# Reading the interface of a minibinder for an Acb2/Tad1 hairpin protein

The surface covered by the starting binder combined a helical face, bearing alanine, isoleucine and aromatic side chains, with neighbouring loops. It belonged to an Acb2/Tad1 hairpin domain-containing protein from unclassified Caudoviricetes. Every structure here was modelled, and every verdict on binding was predicted from those models rather than measured.

Target sequence: MPHRDLIPPAVKPVPGPRALTPDEIHERFSFHPALSESRRNQHDYVRQLMERTAMALAGNLPNPSRELSLALTALEESMHWANKALALSPDPEAEELISLTPLERAQRAYEAYGAVTGRKNFLGDPMPEWDELGDTIQSAWIAAANIGGTP

Starting 84-residue minibinder: SEKVKEAERIFKTIKDPEEAMAHALYLVFNAESDEEFTEASKLAIDYVRRTGNQEIKKMLLLFLADYGGSPIIESLLKEVLAIQ

Folding the sequences together gives this model.
Amino acid sequence: MPHRDLIPPAVKPVPGPRALTPDEIHERFSFHPALSESRRNQHDYVRQLMERTAMALAGNLPNPSRELSLALTALEESMHWANKALALSPDPEAEELISLTPLERAQRAYEAYGAVTGRKNFLGDPMPEWDELGDTIQSAWIAAANIGGTP
Amino acid sequence: SEKVKEAERIFKTIKDPEEAMAHALYLVFNAESDEEFTEASKLAIDYVRRTGNQEIKKMLLLFLADYGGSPIIESLLKEVLAIQ
Repeated sequence: MPHRDLIPPAVKPVPGPRALTPDEIHERFSFHPALSESRRNQHDYVRQLMERTAMALAGNLPNPSRELSLALTALEESMHWANKALALSPDPEAEELISLTPLERAQRAYEAYGAVTGRKNFLGDPMPEWDELGDTIQSAWIAAANIGGTP
Repeated sequence: SEKVKEAERIFKTIKDPEEAMAHALYLVFNAESDEEFTEASKLAIDYVRRTGNQEIKKMLLLFLADYGGSPIIESLLKEVLAIQ
């Protein structure tokens, strides 16, 4: 089966530095490990706040512009750190579920990603089943899902 | 490329890990060719290697894994997985 190019096909209407839309921002930075409902709502609030802010900036500043691109990059960084603060905060409801093995955490993270993306990868293709990913891709998910986690 | 070389100079002046992460994601997401994608990815990998920044490592792993199993992506993933 031929692979697509490493660069996503022209699903982006305009190439170059202006390219990120609010929908792309929302889709690319959504990652939901197993969490309590309250913690999920906190992450959703952060995501929605950053998305609304990005839309407001894009609609009220010169667009495209280098300064807007830098501002959106900084906003994505802010979203990352806000979500990290939430992830490092105690979540008693989730702690009862935390007995998962590293593999189980990775599998749940993969399924949570699919739930947010509508079971599609970045290229818009259907996400493979876990056991169809191959060793390298599975190892990447296992490593990523267990960074910063308590053993 | 000139865009990647300019980014490399910027990376050397960034001391805040969060700012570095945002720049790395910007470069990789907006790469216009396989060569530029690879060059940008290697800058981010090199930053993780120099700093040990686990948050950028996590983001690179997830981003690259979503592209699937092409030989280029698997090679880059193996480089990231080897960092520690």

Each mutant was made from, and compared with, the best design so far, called the incumbent. Residues are the binder's unless identified as the target's.

## K58L+F63D

K58L+F63D was a far poorer predicted binder. In the incumbent's helix 4, K58 lay against target A144 and I147, while F63 grazed target R28. The mutant could not be placed reliably, so neither mutation could be singled out.

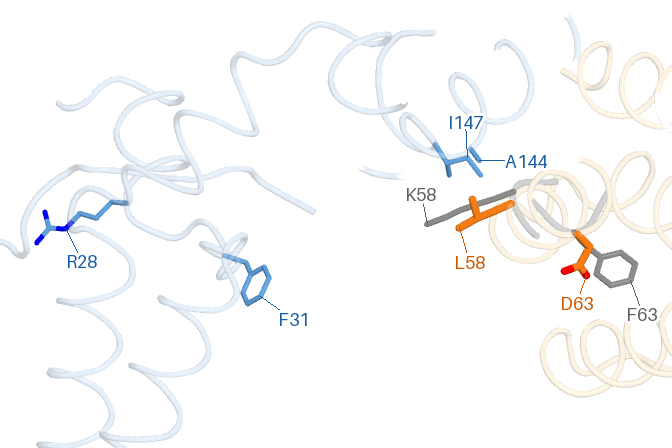
K58L+F63D near target R28, A144 and I147, with old side chains gray, new ones orange and target residues blue. In every panel, a dashed line is a polar contact in that particular model; the description keeps to bonds found in a majority of the models.

## L61V+L77I

Though chemically conservative, L61V+L77I gave a much poorer predicted binder with no dependable pose. L61 in helix 4 had covered target A140, A143 and A144, and L77 in helix 5 had met target T136 and A140. Valine and isoleucine branch beside the backbone, which may have compromised reach or helix stability.

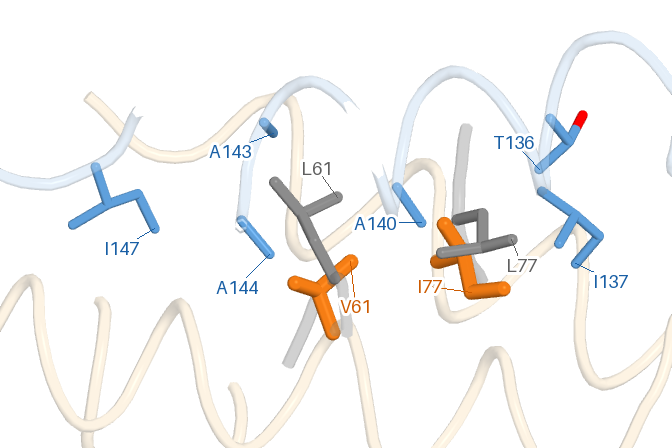
L61V+L77I beside target T136, A140, A143 and A144.

## M21H+F29D

M21H+F29D left predicted binding essentially unchanged. Position 21 in helix 2 made no lasting contact either way. F29 had rested on target K12 and F122, whereas aspartate only brushed the latter. Some contacts with target L6 and I7 also vanished, suggesting that they contributed little.

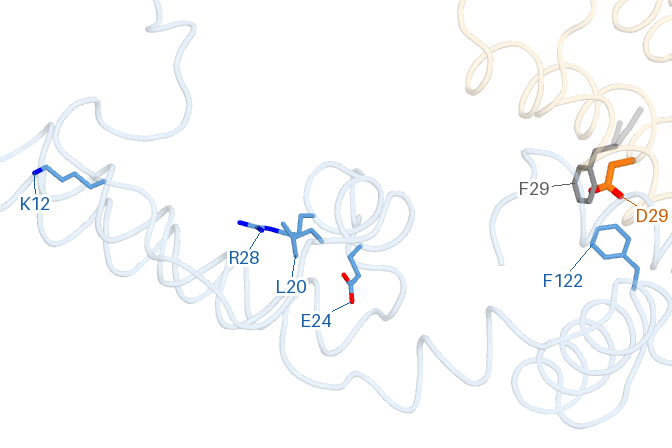
F29D with target K12, L20, R28 and F122.

## K58E+E74L

The K58E+E74L mutant was a poorer predicted binder. E58 kept target A144 but exchanged target I147 for target P33, while L74 in helix 5 reached target I137 as well as target T136. The pose also moved. Reversing the charge at 58 may have been costly, but it was not tested alone.

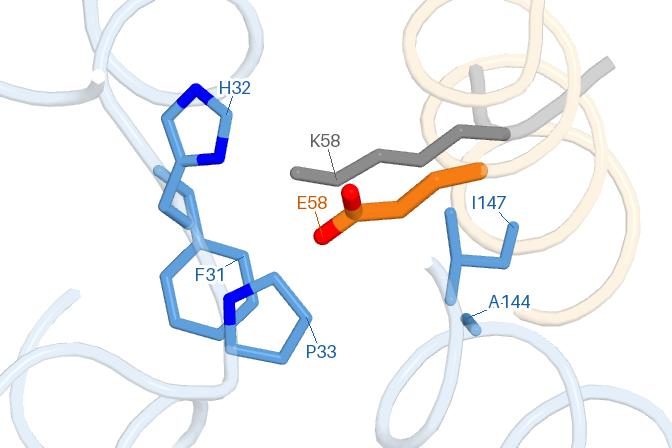
K58E among target F31, P33, A144 and I147.

## E6Y

With E6Y, predicted binding stayed level. Neither side chain at this helix 1 position engaged the target steadily, so the added ring apparently had nothing to cover.

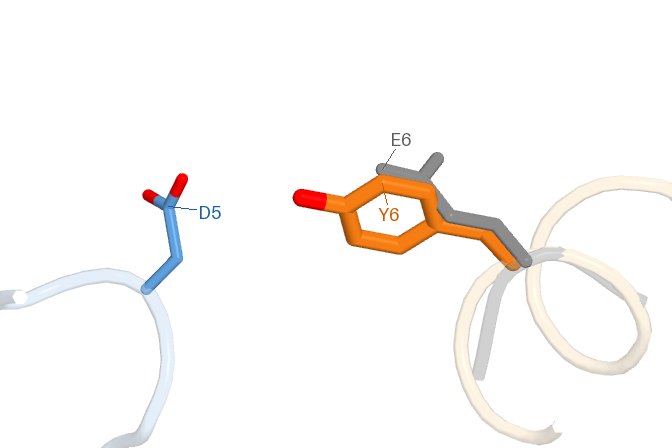
E6Y and target D5, with the old binder laid onto the new pose.

## P17Q+K58I

P17Q+K58I produced a far poorer predicted binder that lacked a trustworthy pose. P17 in helix 2 had made no stable contact, while K58 had met target A144 and I147. Lysine's long, flexible chain may have suited that spot, although every replacement came with a second mutation.

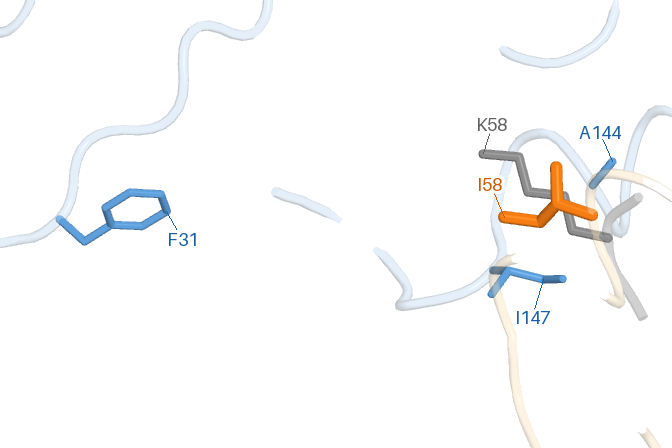
K58I beside target F31, A144 and I147.

## S70I

S70I was neither a better nor a poorer predicted binder. The loop serine had skimmed target L6, and isoleucine found no steady partner despite its larger nonpolar surface.

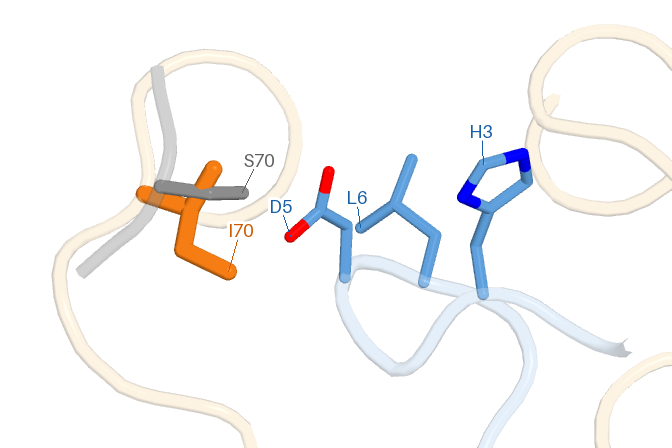
S70I near target H3, D5 and L6.

## L62I

L62I made a better predicted binder and became the incumbent. Leucine in helix 4 had contacted target W141 and A144. Isoleucine kept both and added target F29 and F31 as the pose shifted. Because the two side chains are isomers, the gain probably came from a closer fit to these aromatic rings.

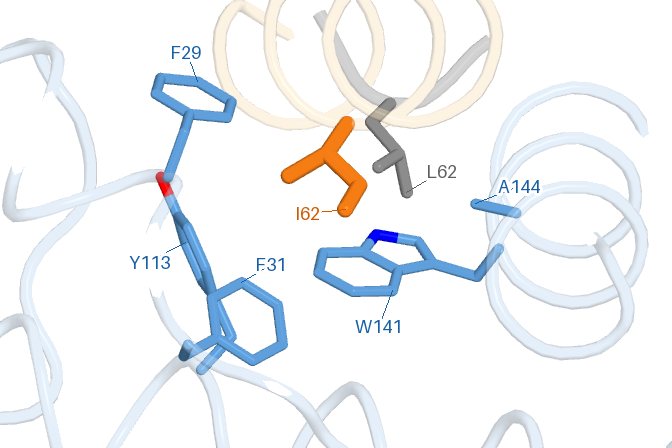
L62I among target F29, F31, Y113, W141 and A144.

## E35V+A65V

A far poorer predicted binder, with no reliable placement, came from E35V+A65V. E35 in helix 3 had lacked steady contacts, but A65 in helix 4 had sat against target W141. A branched side chain may have crowded that ring.

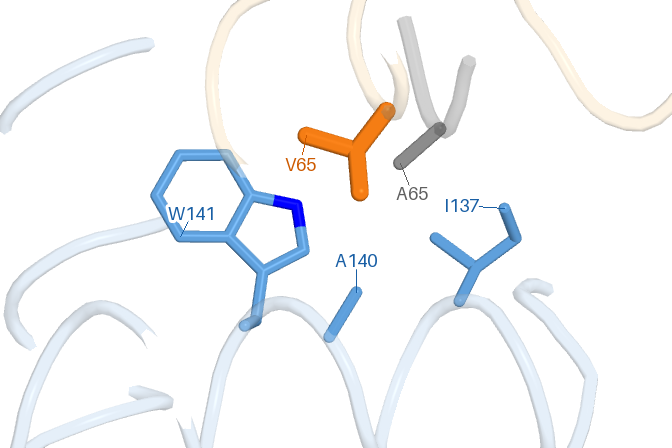
A65V facing target I137, A140 and W141.

## E32S+A65Q

E32S+A65Q was likewise a much poorer predicted binder without a credible pose. Loop residue E32 had no regular partner, while glutamine again enlarged the side chain facing target W141. Both mutants suggested limited room at 65, though neither isolated it.

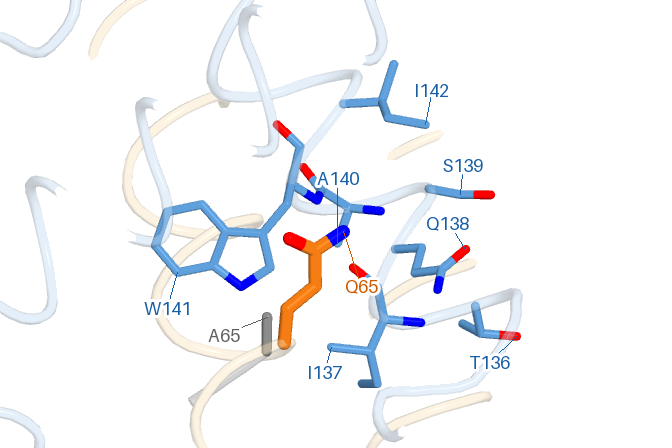
A65Q laid onto the earlier design's pose, near target I137, A140 and W141.

## L61R+I73L

L61R+I73L proved a far poorer predicted binder, and its pose was unresolved. I73 in helix 5 no longer had a steady contact, whereas L61 had covered target A140, A143 and A144. Those alanines would plausibly offer little compensation for burying arginine's charge.

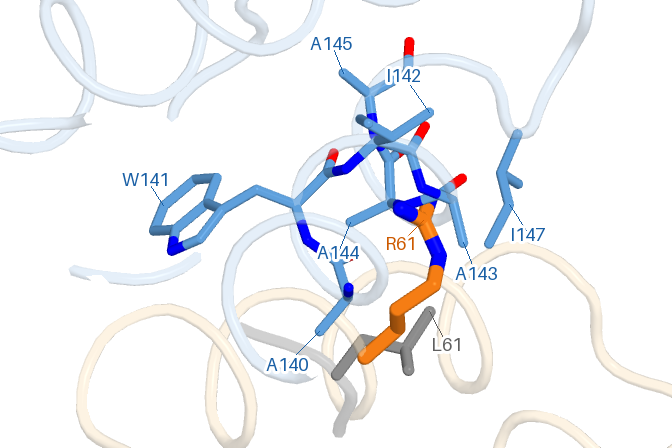
L61R laid onto the earlier design's pose, near target A140, A143 and A144.

## S70R+E74T

Predicted binding held steady with S70R+E74T. Loop position 70 remained unengaged, and threonine met target T136 as glutamate had. That contact seemed not to require a negative charge.

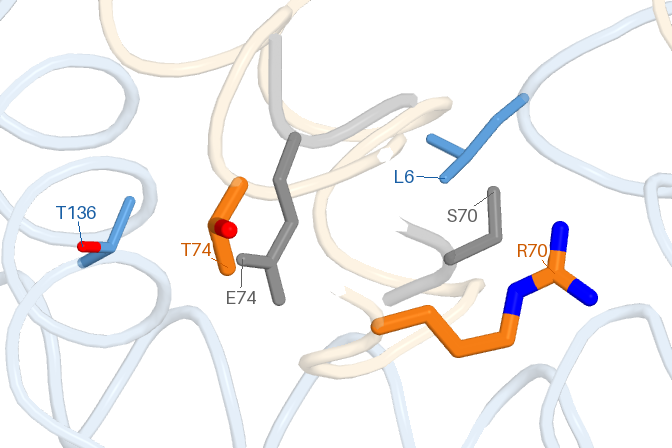
S70R+E74T with target L6 and T136.

## F29Y+Y67S

F29Y+Y67S was a comparable predicted binder and was not retained. Position 29 left target F122 for target L20 and I25, hydrogen bonding to the leucine's backbone. In helix 4, Y67 had leaned on target F122, but serine only grazed target F122 and L123. Gains and losses may have cancelled.

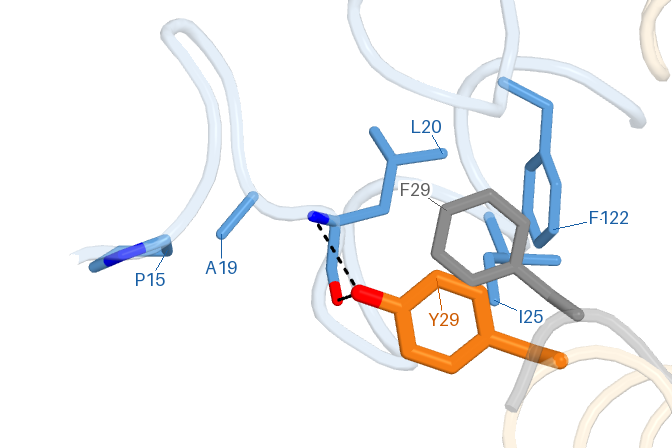
F29Y near target L20, I25 and F122.

## F63Y+D66N

F63Y+D66N yielded a poorer predicted binder. Either ring at 63 met target F122. D66 in helix 4 had hydrogen bonded to target Y113 and the backbone of target F122. Asparagine bonded backbone to backbone with target F122, but lost the bond to target Y113 and the contact with target N121. The carboxylate was perhaps the better acceptor, although the new hydroxyl at 63 could also have mattered.

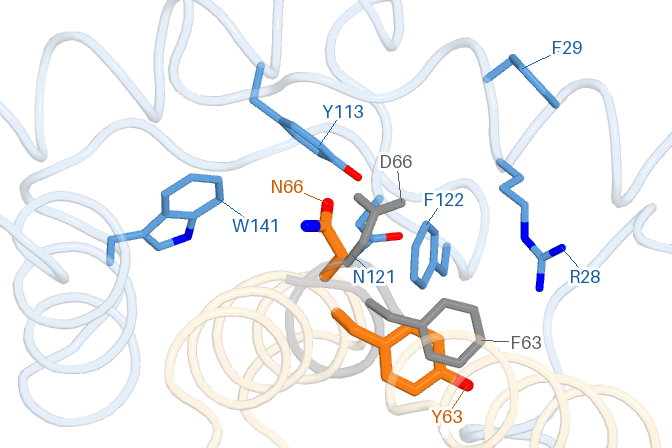
F63Y+D66N among target R28, Y113, N121 and F122.

## Y26V+S33D

Y26V+S33D was a better predicted binder, and both mutations joined L62I in the incumbent. Y26 in helix 2 had made no lasting contact, but valine nestled against target L20, T21 and P22. Loop position 33 stayed unengaged. In the shifted pose, A22 and F63 reached target I25, and Q54 reached target I147. The smaller side chain may have let helix 2 approach, though a contribution from S33D could not be excluded.

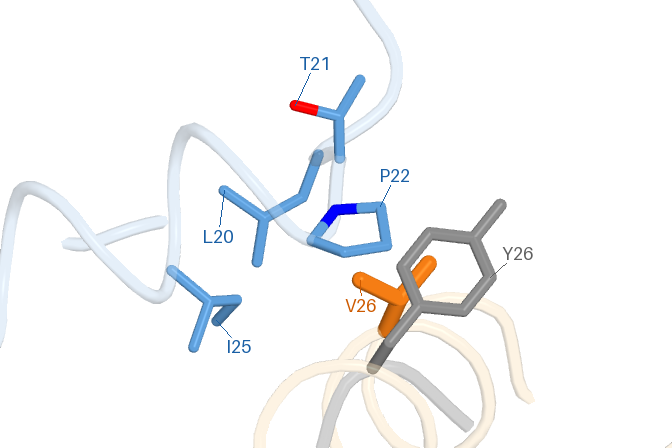
Y26V beside target L20, T21, P22 and I25.

## E32D+F37W

E32D+F37W made no appreciable difference to predicted binding. Position 32 remained without a partner, and tryptophan in helix 3 lost the faint contact that F37 had with target L6.

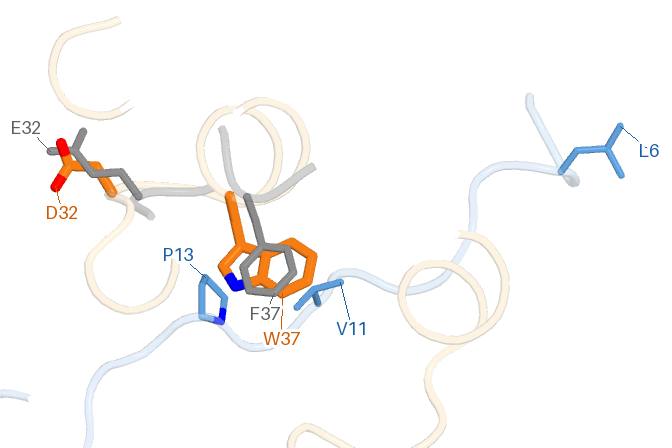
E32D+F37W with target L6, V11 and P13.

## Y67L+K78E

Y67L+K78E gave a better predicted binder, and both mutations were carried forward. Leucine kept tyrosine's contact with target L123 and released target L6, while position 78 in helix 5 only skimmed target T136 with either charge. The pose adjusted, bringing A65 back against target W141. Closer seating of helix 4 was one possible reason, but the contacts did not reveal which mutation helped.

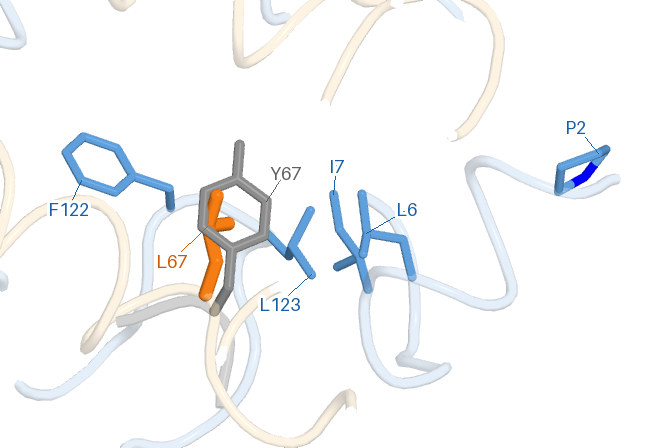
Y67L near target L6, F122 and L123.

## A31E

A31E roughly matched the incumbent as a predicted binder. This loop position had no persistent target contact before or after, so the new charge probably faced solvent.

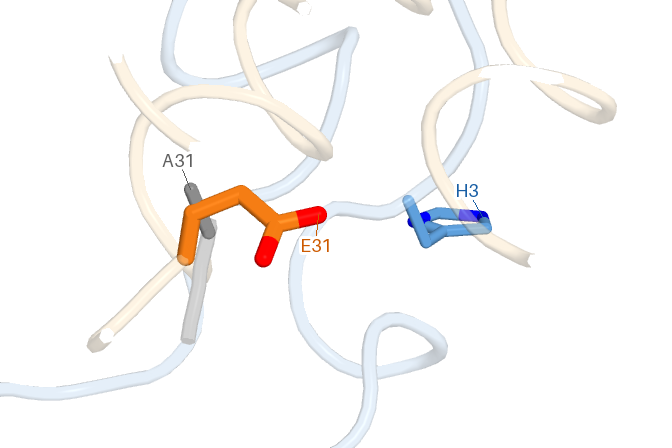
A31E with target H3.

## F29L

After F29L, predicted binding was much the same, and the incumbent stood. Phenylalanine had touched target L20, F122 and L123, while leucine kept only target F122. The ring's wider reach appeared dispensable.

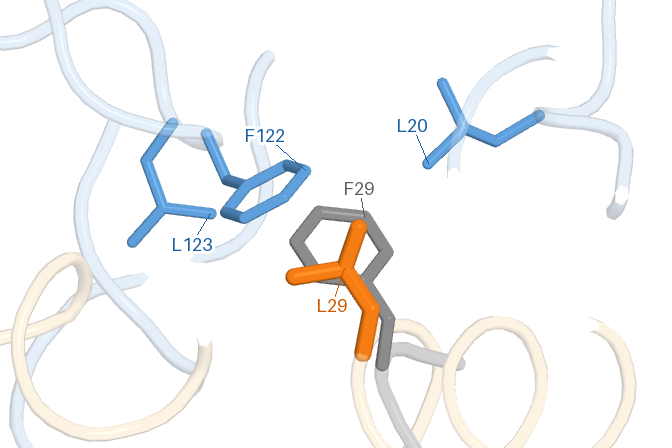
F29L beside target L20, F122 and L123.

## The resulting design

The best design carried Y26V+S33D+L62I+Y67L+K78E. It was a far better predicted binder than the start, with a confidently modelled interface.

Final sequence: SEKVKEAERIFKTIKDPEEAMAHALVLVFNAEDDEEFTEASKLAIDYVRRTGNQEIKKMLLIFLADLGGSPIIESLLEEVLAIQ

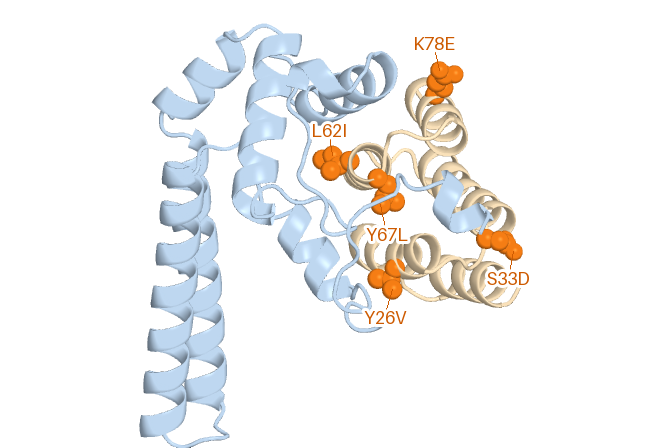
The whole final complex, with the target pale blue, the binder pale orange and side chains that differ from the start as orange spheres.

## What this target wants from a binder

The predictions favored a closely fitted, mostly nonpolar helix 4. Isoleucine at 62, the only improvement isolated by a single mutation, met target F29, F31, Y113, W141 and A144. Paired mutations suggested keeping leucine at 61 over the target's alanines, alanine at 65 against target W141, and lysine at 58. Aspartate at 66 supplied the polar contacts, ending with a salt bridge to target R28 and hydrogen bonds to target Y113 and the backbone of target F122.

Around this core, the favored design placed F63 against target I25 and F122, L67 against target L123, a compact V26 against target L20 to P22, and L77 against target T136 and A140. Positions 6, 29, 31, 37 and 70 tolerated change without benefit.

The predictions argued against enlarging 65, shortening or charging 61, replacing K58, putting a charge at 63 or neutralizing D66, though each warning rested on double mutants. They favored side chains shaped to the target's surface over simply larger or more hydrophobic ones.